# Substitutions in a nanobody designed against cytochrome c oxidase assembly factor 5

Target, cytochrome c oxidase assembly factor 5 from Platyhelminthes: MFDSKYRGICEDQKVELLLCLIKSDCCQKLRKIPRDCLKEENFPRECTIARHNFDRCRAEILDKRTRLRGKRFESD

Starting nanobody (VHH), numbered sequentially along the chain: EVQLVESGGGLVKPGGSLRLSCAASGFTFTDFLMAWFRQAPGKEREFVSAISSSNNPAYADSVKGRFTISRDNAKNSLYLQMNSLRAEDTAVYYCAAIDVADRNLGYMYWGQGTLVTVSS

Co-folded model of the target and the binder:
């Protein structure tokens, strides 16, 4: 589900990846949604760099979150 | 219910202008990348333009300098100003909303389309 504290995180990388997927044959010819085009069997190879940039950005954010949350705690 | 309703299509002569609108409802507008696509008869649907919730636009090379995308987040509306129209711009134009939140990355909603015909 969406978490408002993460809204806008990696937005530039998301937009780049989404635009690449939208332009690809996966979305244009096969009419798949971009999330389905992220699956390895459907992934357009021309979008590899954009995907790596998004994944790298997310990994950096998650790493900082883990360090900042030194103890396990129940959500809510 | 998610709804995207396009309007503003019509017949126009080469060199003319049209302004397309898309009224959106049923979702949080600022969570979505908004976009225009088009499909000419016998051709595949192609990207025209997109604009992020932060008003950062992108354009296909074929329309740069002639088309201007904009959005009004207060009115849940998307616009495409099309100037210097050419016969090759003849197509059905579709409004699209693409979810950019992590959990639903890449989910798309489509409007019904509005026809633009550029002919002498």
């Amino acid at each position: 589900m969406f978490d408002s504290k993460y809204r806008g995180i990696c937005e530039d990388q998301k937009v780049e990846l989404l635009l690449c997927l939208i332009k690809s044959d996966c979305c244009q010819k096969l009419r798949k949604i971009p999330r389905d085009c992220l699956k390895e069997e459907n992934f357009p190879r021309e979008c590899t760099i954009a995907r790596h940039n998004f994944d790298r950005c997310r990994a950096e954010i998650l790493d900082k979150r883990t360090r900042l949350r030194g103890k396990r705690f129940e959500s809510d | 219910e998610v709804q995207l309703v396009e309007s503003g299509g019509g017949l126009v002569k080469p060199g003319g202008s049209l302004r397309l609108s898309c009224a959106a409802s049923g979702f949080t507008f600022t969570d979505f990348l908004m976009a225009w696509f088009r499909q000419a008869p016998g051709k595949e649907r192609e990207f025209v333009s997109a604009i992020s919730s932060s008003n950062n636009p992108a354009y296909a090379d074929s329309v740069k300098g002639r088309f201007t995308i904009s959005r009004d987040n207060a009115k849940n509306s998307l616009y495409l100003q099309m100037n210097s129209l050419r016969a090759e711009d003849t197509a059905v134009y579709y409004c699209a909303a693409i979810d950019v939140a992590d959990r639903n990355l890449g989910y798309m909603y489509w409007g019904q389309g509005t026809l633009v015909t550029v002919s002498s």

All structures and effects on binding are computed predictions, and none has been checked by experiment.

## R103V

R103V, in CDR3, leaves predicted affinity about level with the starting design, which serves as the first reference. Binder Arg103 only grazes target Arg35, whereas valine rests against target Phe2 and Arg58, and the neighbouring binder Asp102 and Asn104 gain backbone hydrogen bonds to target Lys14. These contacts bring no net benefit, and the change is not kept.

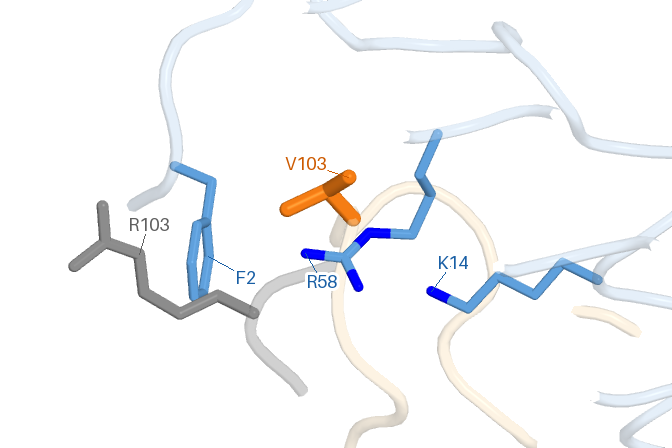
R103V near target Phe2, Lys14 and Arg58, with the old binder laid onto the new pose, the old side chain gray, the new one orange and target residues blue. Each close-up shows one of several predicted models, with close polar atoms joined by dashes; the discussion ignores those that don't recur across predictions.

## V100K+G106Y

The CDR3 mutant V100K+G106Y is predicted to impair binding. In the reference, binder Val100 contacts target Leu18 and makes a backbone hydrogen bond to Lys14, while binder Gly106 lies close to target Leu18, Ile33, Pro34 and Arg35. The mutant cannot be placed reliably on the target, so crowding by the larger side chains is only a conjecture. The reference stands.

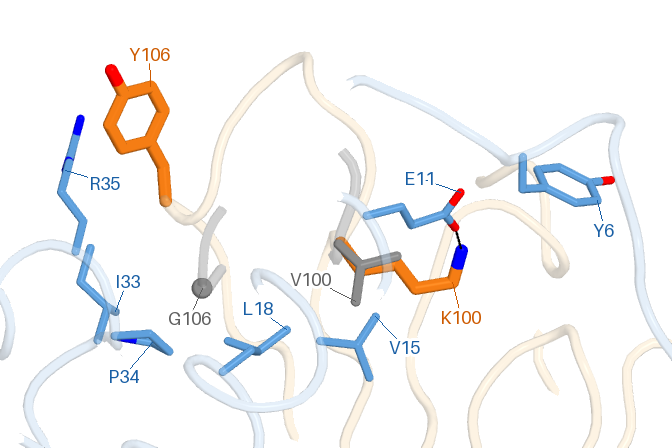
V100K+G106Y with target residues including Val15, Leu18, Pro34 and Arg35.

## Y107D

With Y107D, in CDR3, predicted affinity is much higher. The tyrosine lies against target Ile33, whereas aspartate forms a salt bridge with target Arg35. Elsewhere, binder Ser52 and Ala58 gain contacts with target Val15 and Leu19, respectively, and binder Arg103 gains a backbone hydrogen bond to target Arg35, although binder Asp31 loses its salt bridge with target Arg7. Charge pairing and removal of the bulky ring may both contribute. This mutant becomes the reference.

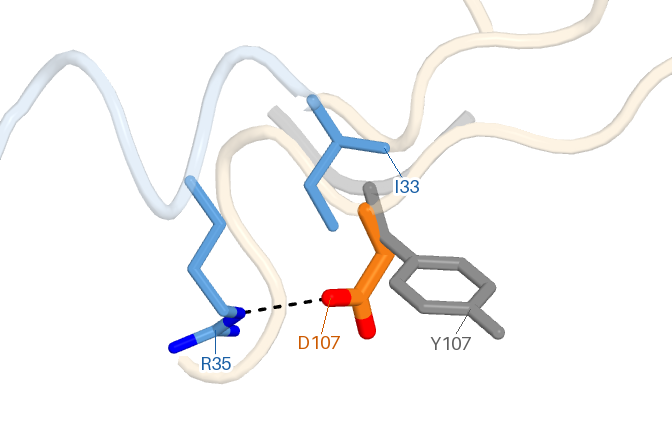
Y107D with target Ile33 and Arg35.

## D107R

The predicted effect of D107R is strongly negative. The salt bridge gives way to a positive charge next to target Arg35, and the contact between binder Ala58 and target Leu19 is among several lost. Repulsion between the arginines is the likely cause, and Asp107 is retained.

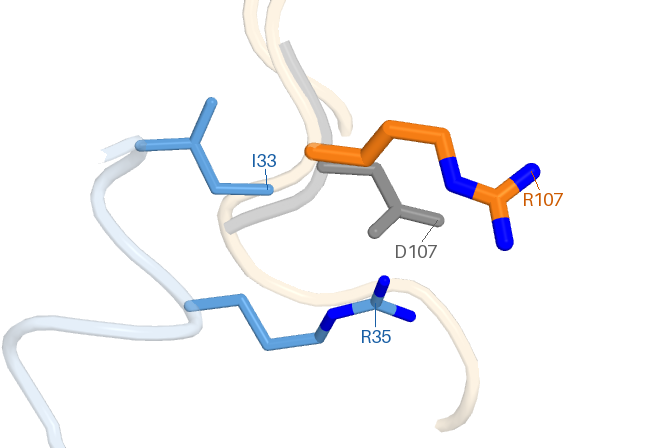
D107R with target Ile33 and Arg35.

## D99G+L105F

Together, the CDR3 changes D99G+L105F are predicted to improve binding. Binder residue 99 only brushes target Leu18 in either form. Binder Phe105 keeps the leucine's contacts with target Lys14, Leu18 and Leu38 and adds a backbone hydrogen bond to Arg35, while binder Val100, Arg103 and Asn104 lose backbone hydrogen bonds to the target. The ring may fill this largely nonpolar patch better, or glycine may relax the loop, but the two effects cannot be separated. Both changes are carried forward.

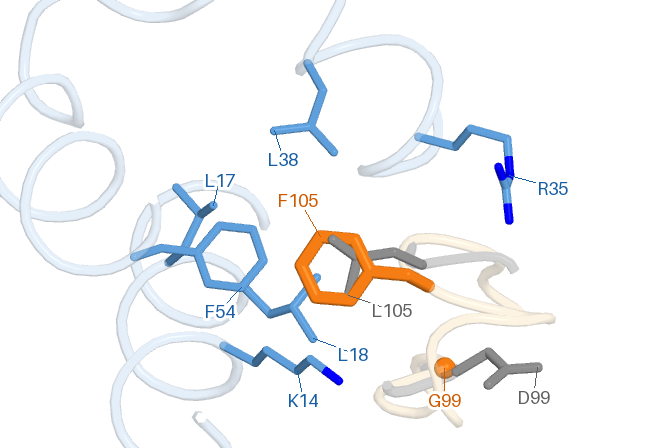
D99G+L105F with target residues including Lys14, Leu18, Arg35 and Leu38.

## S54H+A58D

Predicted affinity is higher for S54H+A58D, in CDR2. Binder residue 54 trades a contact with target Arg7 for a hydrogen bond to Glu11, and binder residue 58 trades a contact with target Leu19 for a salt bridge with Lys23. Framework Gln39 also gains a hydrogen bond to target Arg31. Either new side chain could help by partnering a charged residue on the target helix. The double mutant becomes the reference.

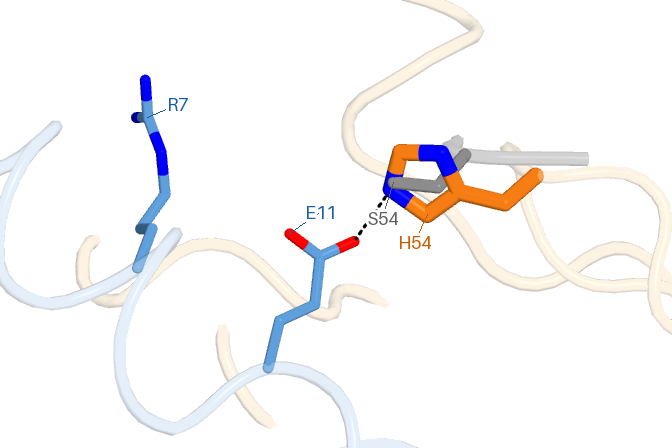
S54H with target Arg7 and Glu11.

## H54L

H54L has essentially no predicted effect. Leucine loses the hydrogen bond to target Glu11 and finds no lasting contact of its own. That bond therefore appears dispensable, which suggests that the preceding gain owes more to binder Asp58. The reference keeps His54.

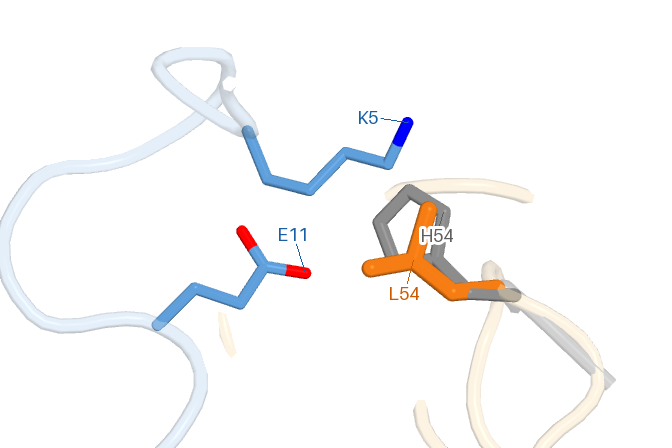
H54L with target Lys5 and Glu11.

## I98L+N104E

For I98L+N104E, in CDR3, predicted affinity is much lower. Binder residue 98 still sits against target Leu18 and Ile22, and binder residue 104 still only skims target Arg35. Framework Gln39 and Phe47 lose their hydrogen bonds to target Arg31 and Gln28, but other contacts form, including one between binder Leu33 and target Val15. The contacts do not readily explain so large a drop, and neither change is kept.

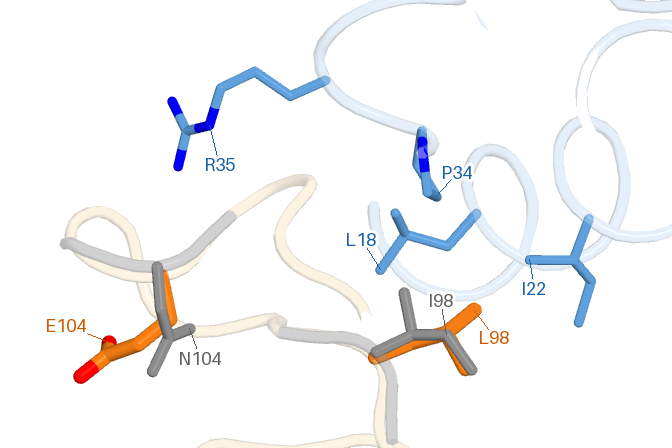
I98L+N104E with target Leu18, Ile22, Pro34 and Arg35.

## D58G

D58G is predicted to impair binding. Glycine cannot form the salt bridge with target Lys23 and makes no persistent contact, and the framework hydrogen bonds to target Arg31 and Gln28 also disappear. This supports a role for the acidic side chain, although added backbone flexibility may matter too. Asp58 stays in the reference.

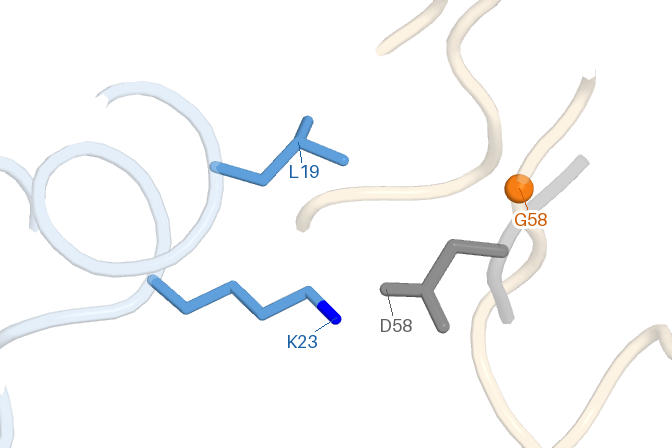
D58G with target Leu19 and Lys23.

## A101Q

The predicted effect of A101Q, in CDR3, is neutral. Binder Ala101 has no stable partner on the target, and glutamine only just reaches target Glu11. The position seems peripheral to the interface, and the alanine is retained.

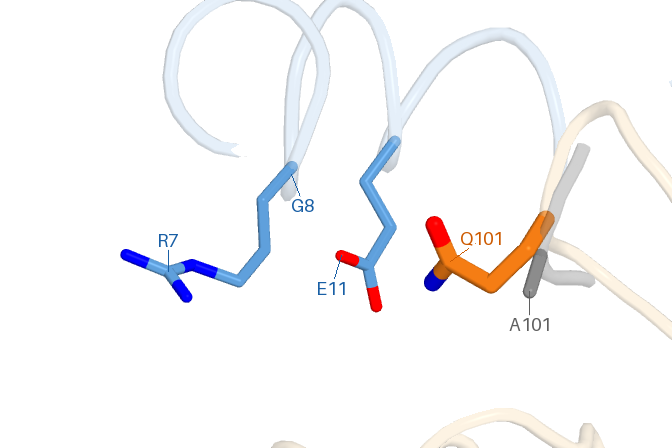
A101Q with target Arg7, Gly8 and Glu11.

## D58E+D107L

Predicted affinity is about the same with D58E+D107L. Binder Glu58 preserves the salt bridge with target Lys23 and adds contact with Leu19, while binder Leu107 lies against target Arg35 without pairing with its charge. Either nonpolar contact with the long arginine side chain can replace that salt bridge, or a gain at position 58 masks a loss at 107. The reference keeps both aspartates.

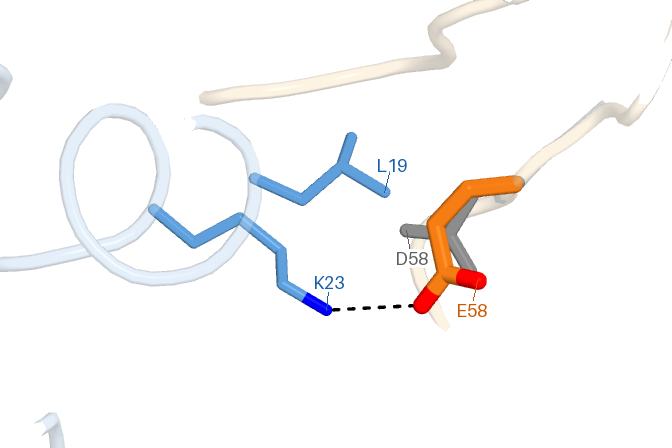
D58E with target Leu19 and Lys23.

## R103Y+G106Y

R103Y+G106Y is predicted to impair binding severely. Binder residue 103 loses its marginal contact with target Arg35. Binder Tyr106 keeps the glycine's main-chain hydrogen bond with Arg35, bonds to the backbone of target Lys14 and Leu18, and presses against target Leu17, Leu18, Leu21, Pro34, Arg35 and Leu38. However, binder Ile98 loses contact with target Ile22, as does binder Val100 with target Lys14 and Leu18.

The ring at 106 may gain its contacts by displacing the rest of CDR3. This would fit the result for V100K+G106Y, although neither mutant isolates G106Y. The reference is unchanged.

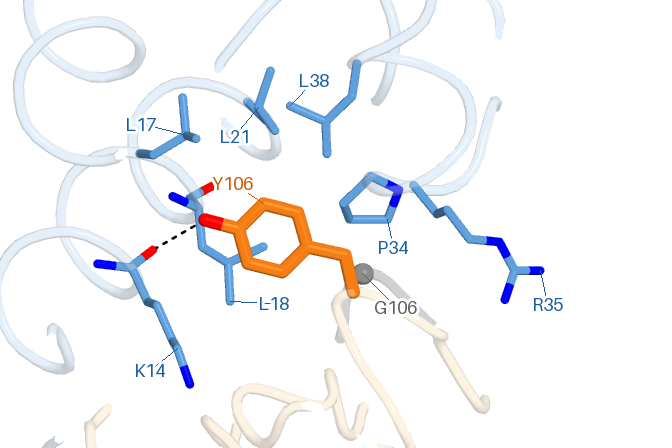
G106Y with target residues including Lys14, Leu18, Leu21 and Arg35.

## R103N+N104P

R103N+N104P has a large negative predicted effect. Both original binder residues are in faint contact with target Arg35. In the mutant, Asn103 grazes target Lys14, and Pro104 touches target Leu38 and makes a backbone hydrogen bond to Lys14. Binder Val100 and Asp102 also gain backbone bonds to Lys14, but Val100 no longer packs against target Glu11 or Lys14. Because proline restricts the backbone, it may force a less suitable loop shape, though Asn103 could share responsibility. Both changes are dropped.

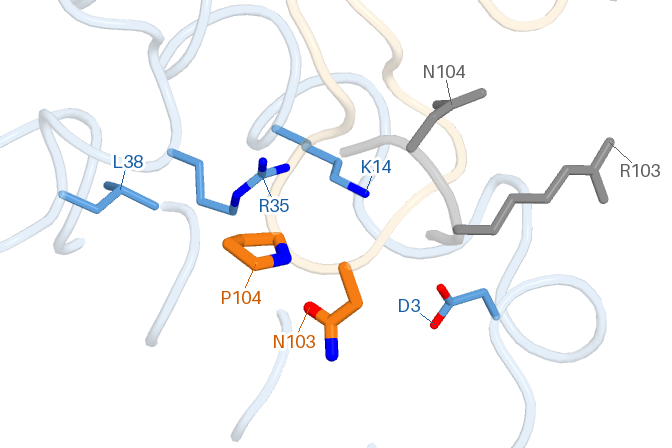
R103N+N104P near target Lys14, Arg35 and Leu38, with the old binder laid onto the new pose.

## F105Y

F105Y leaves predicted affinity essentially unchanged. Tyrosine preserves the contacts with target Lys14, Leu18 and Leu38 and the backbone bond to Arg35, and adds a hydrogen bond to the Lys14 backbone. The cost of removing water from the hydroxyl may cancel that gain. Phe105 remains in the reference.

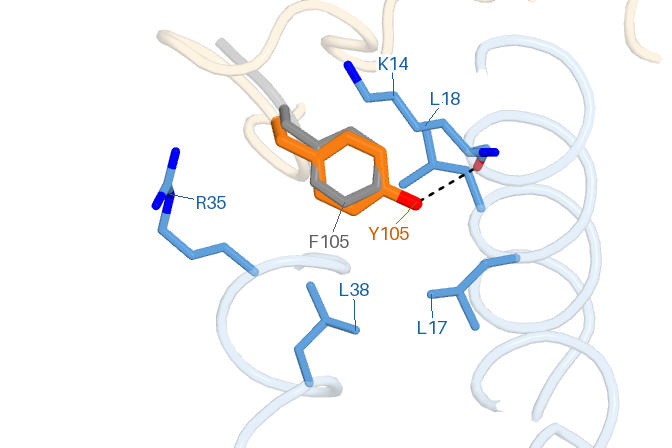
F105Y with target Lys14, Leu17, Leu18, Arg35 and Leu38.

## I98V

I98V is predicted neither to improve nor to impair binding. Valine is one carbon smaller than isoleucine but still reaches target Leu18 and Ile22. Both side chains branch at the β-carbon, and this shared shape may account for the tolerance. Ile98 is retained.

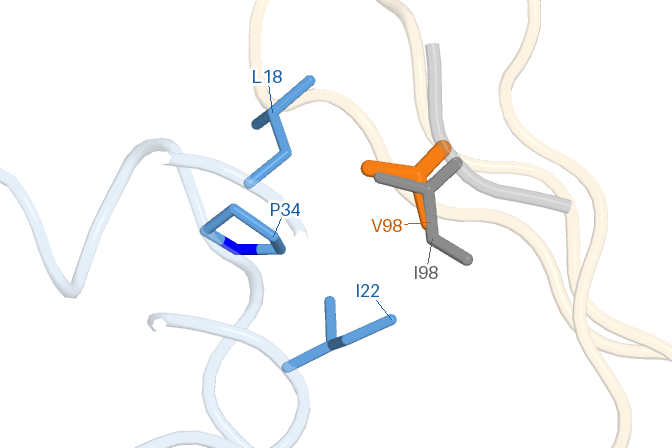
I98V with target Leu18, Ile22 and Pro34.

## L33P+V100T

Predicted affinity is far lower with L33P+V100T. In CDR1, the contact made by residue 33 shifts from target Leu19 to Val15. Binder Val100 spans target Glu11, Lys14, Val15 and Leu18, whereas threonine packs only against Leu18 and makes a backbone hydrogen bond to Lys14. Binder Gln39 and His54 also lose their hydrogen bonds to the target. Backbone distortion by proline, a polar group on a largely nonpolar surface, or both could be responsible. Neither change is adopted.

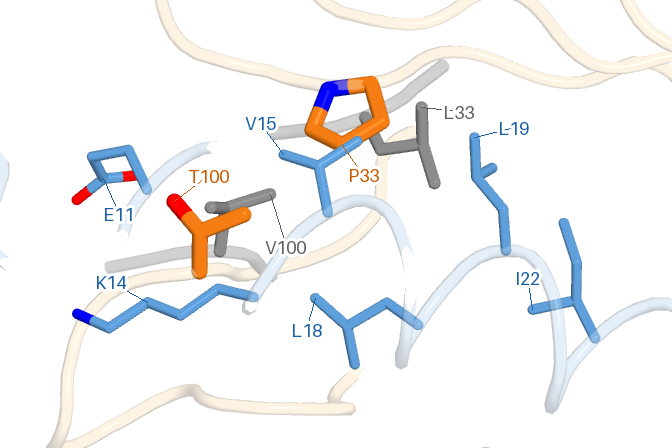
L33P+V100T with target residues including Lys14, Val15, Leu18 and Leu19.

## Final design and target preferences

The best design of the series carries S54H+A58D+D99G+L105F+Y107D. Its predicted affinity is much higher than that of the starting design, and its interface is modelled with confidence.

Final sequence: EVQLVESGGGLVKPGGSLRLSCAASGFTFTDFLMAWFRQAPGKEREFVSAISSHNNPDYADSVKGRFTISRDNAKNSLYLQMNSLRAEDTAVYYCAAIGVADRNFGDMYWGQGTLVTVSS

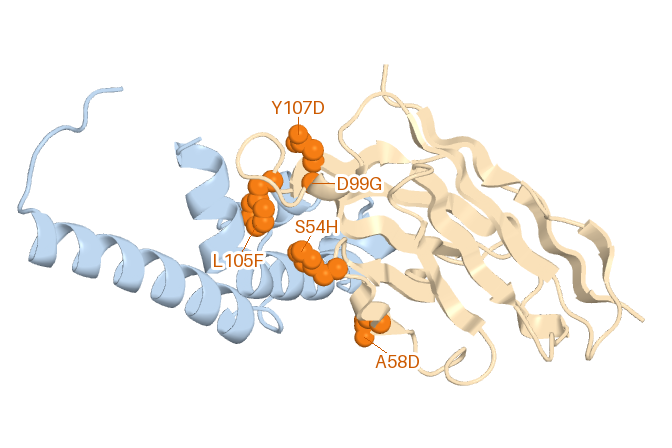
The whole final complex, with the target pale blue, the binder pale orange and side chains that differ from the start as orange spheres.

The predictions favor a nonpolar core over the target's helical surface around Leu18, Ile22 and Leu38. CDR3 residues Ile98, Val100, Phe105 and Met108 supply it, supported by binder Leu33 on target Leu19 and framework Phe37 and Phe47 on target Ile22. Isoleucine or valine suits binder position 98, and phenylalanine or tyrosine suits 105.

Around this core, the models favor acidic partners for the target's basic residues: binder Asp58 for Lys23 and binder Asp107 for Arg35. Binder Asp102 likewise pairs with target Lys14, but is not varied here. Glutamate at binder position 58 and leucine at 107 are tolerated as a pair, and positions 54, 101 and 103 each accept the single substitution tried.

The predictions argue most directly against a positive charge at binder position 107 and against removing the side chain at 58. Tyrosine at 106, proline at 33 or 104, lysine or threonine at 100, and I98L+N104E are also disfavored, although that evidence comes only from double mutants. Added contacts do not by themselves raise predicted affinity, particularly when they come at the expense of existing CDR3 packing.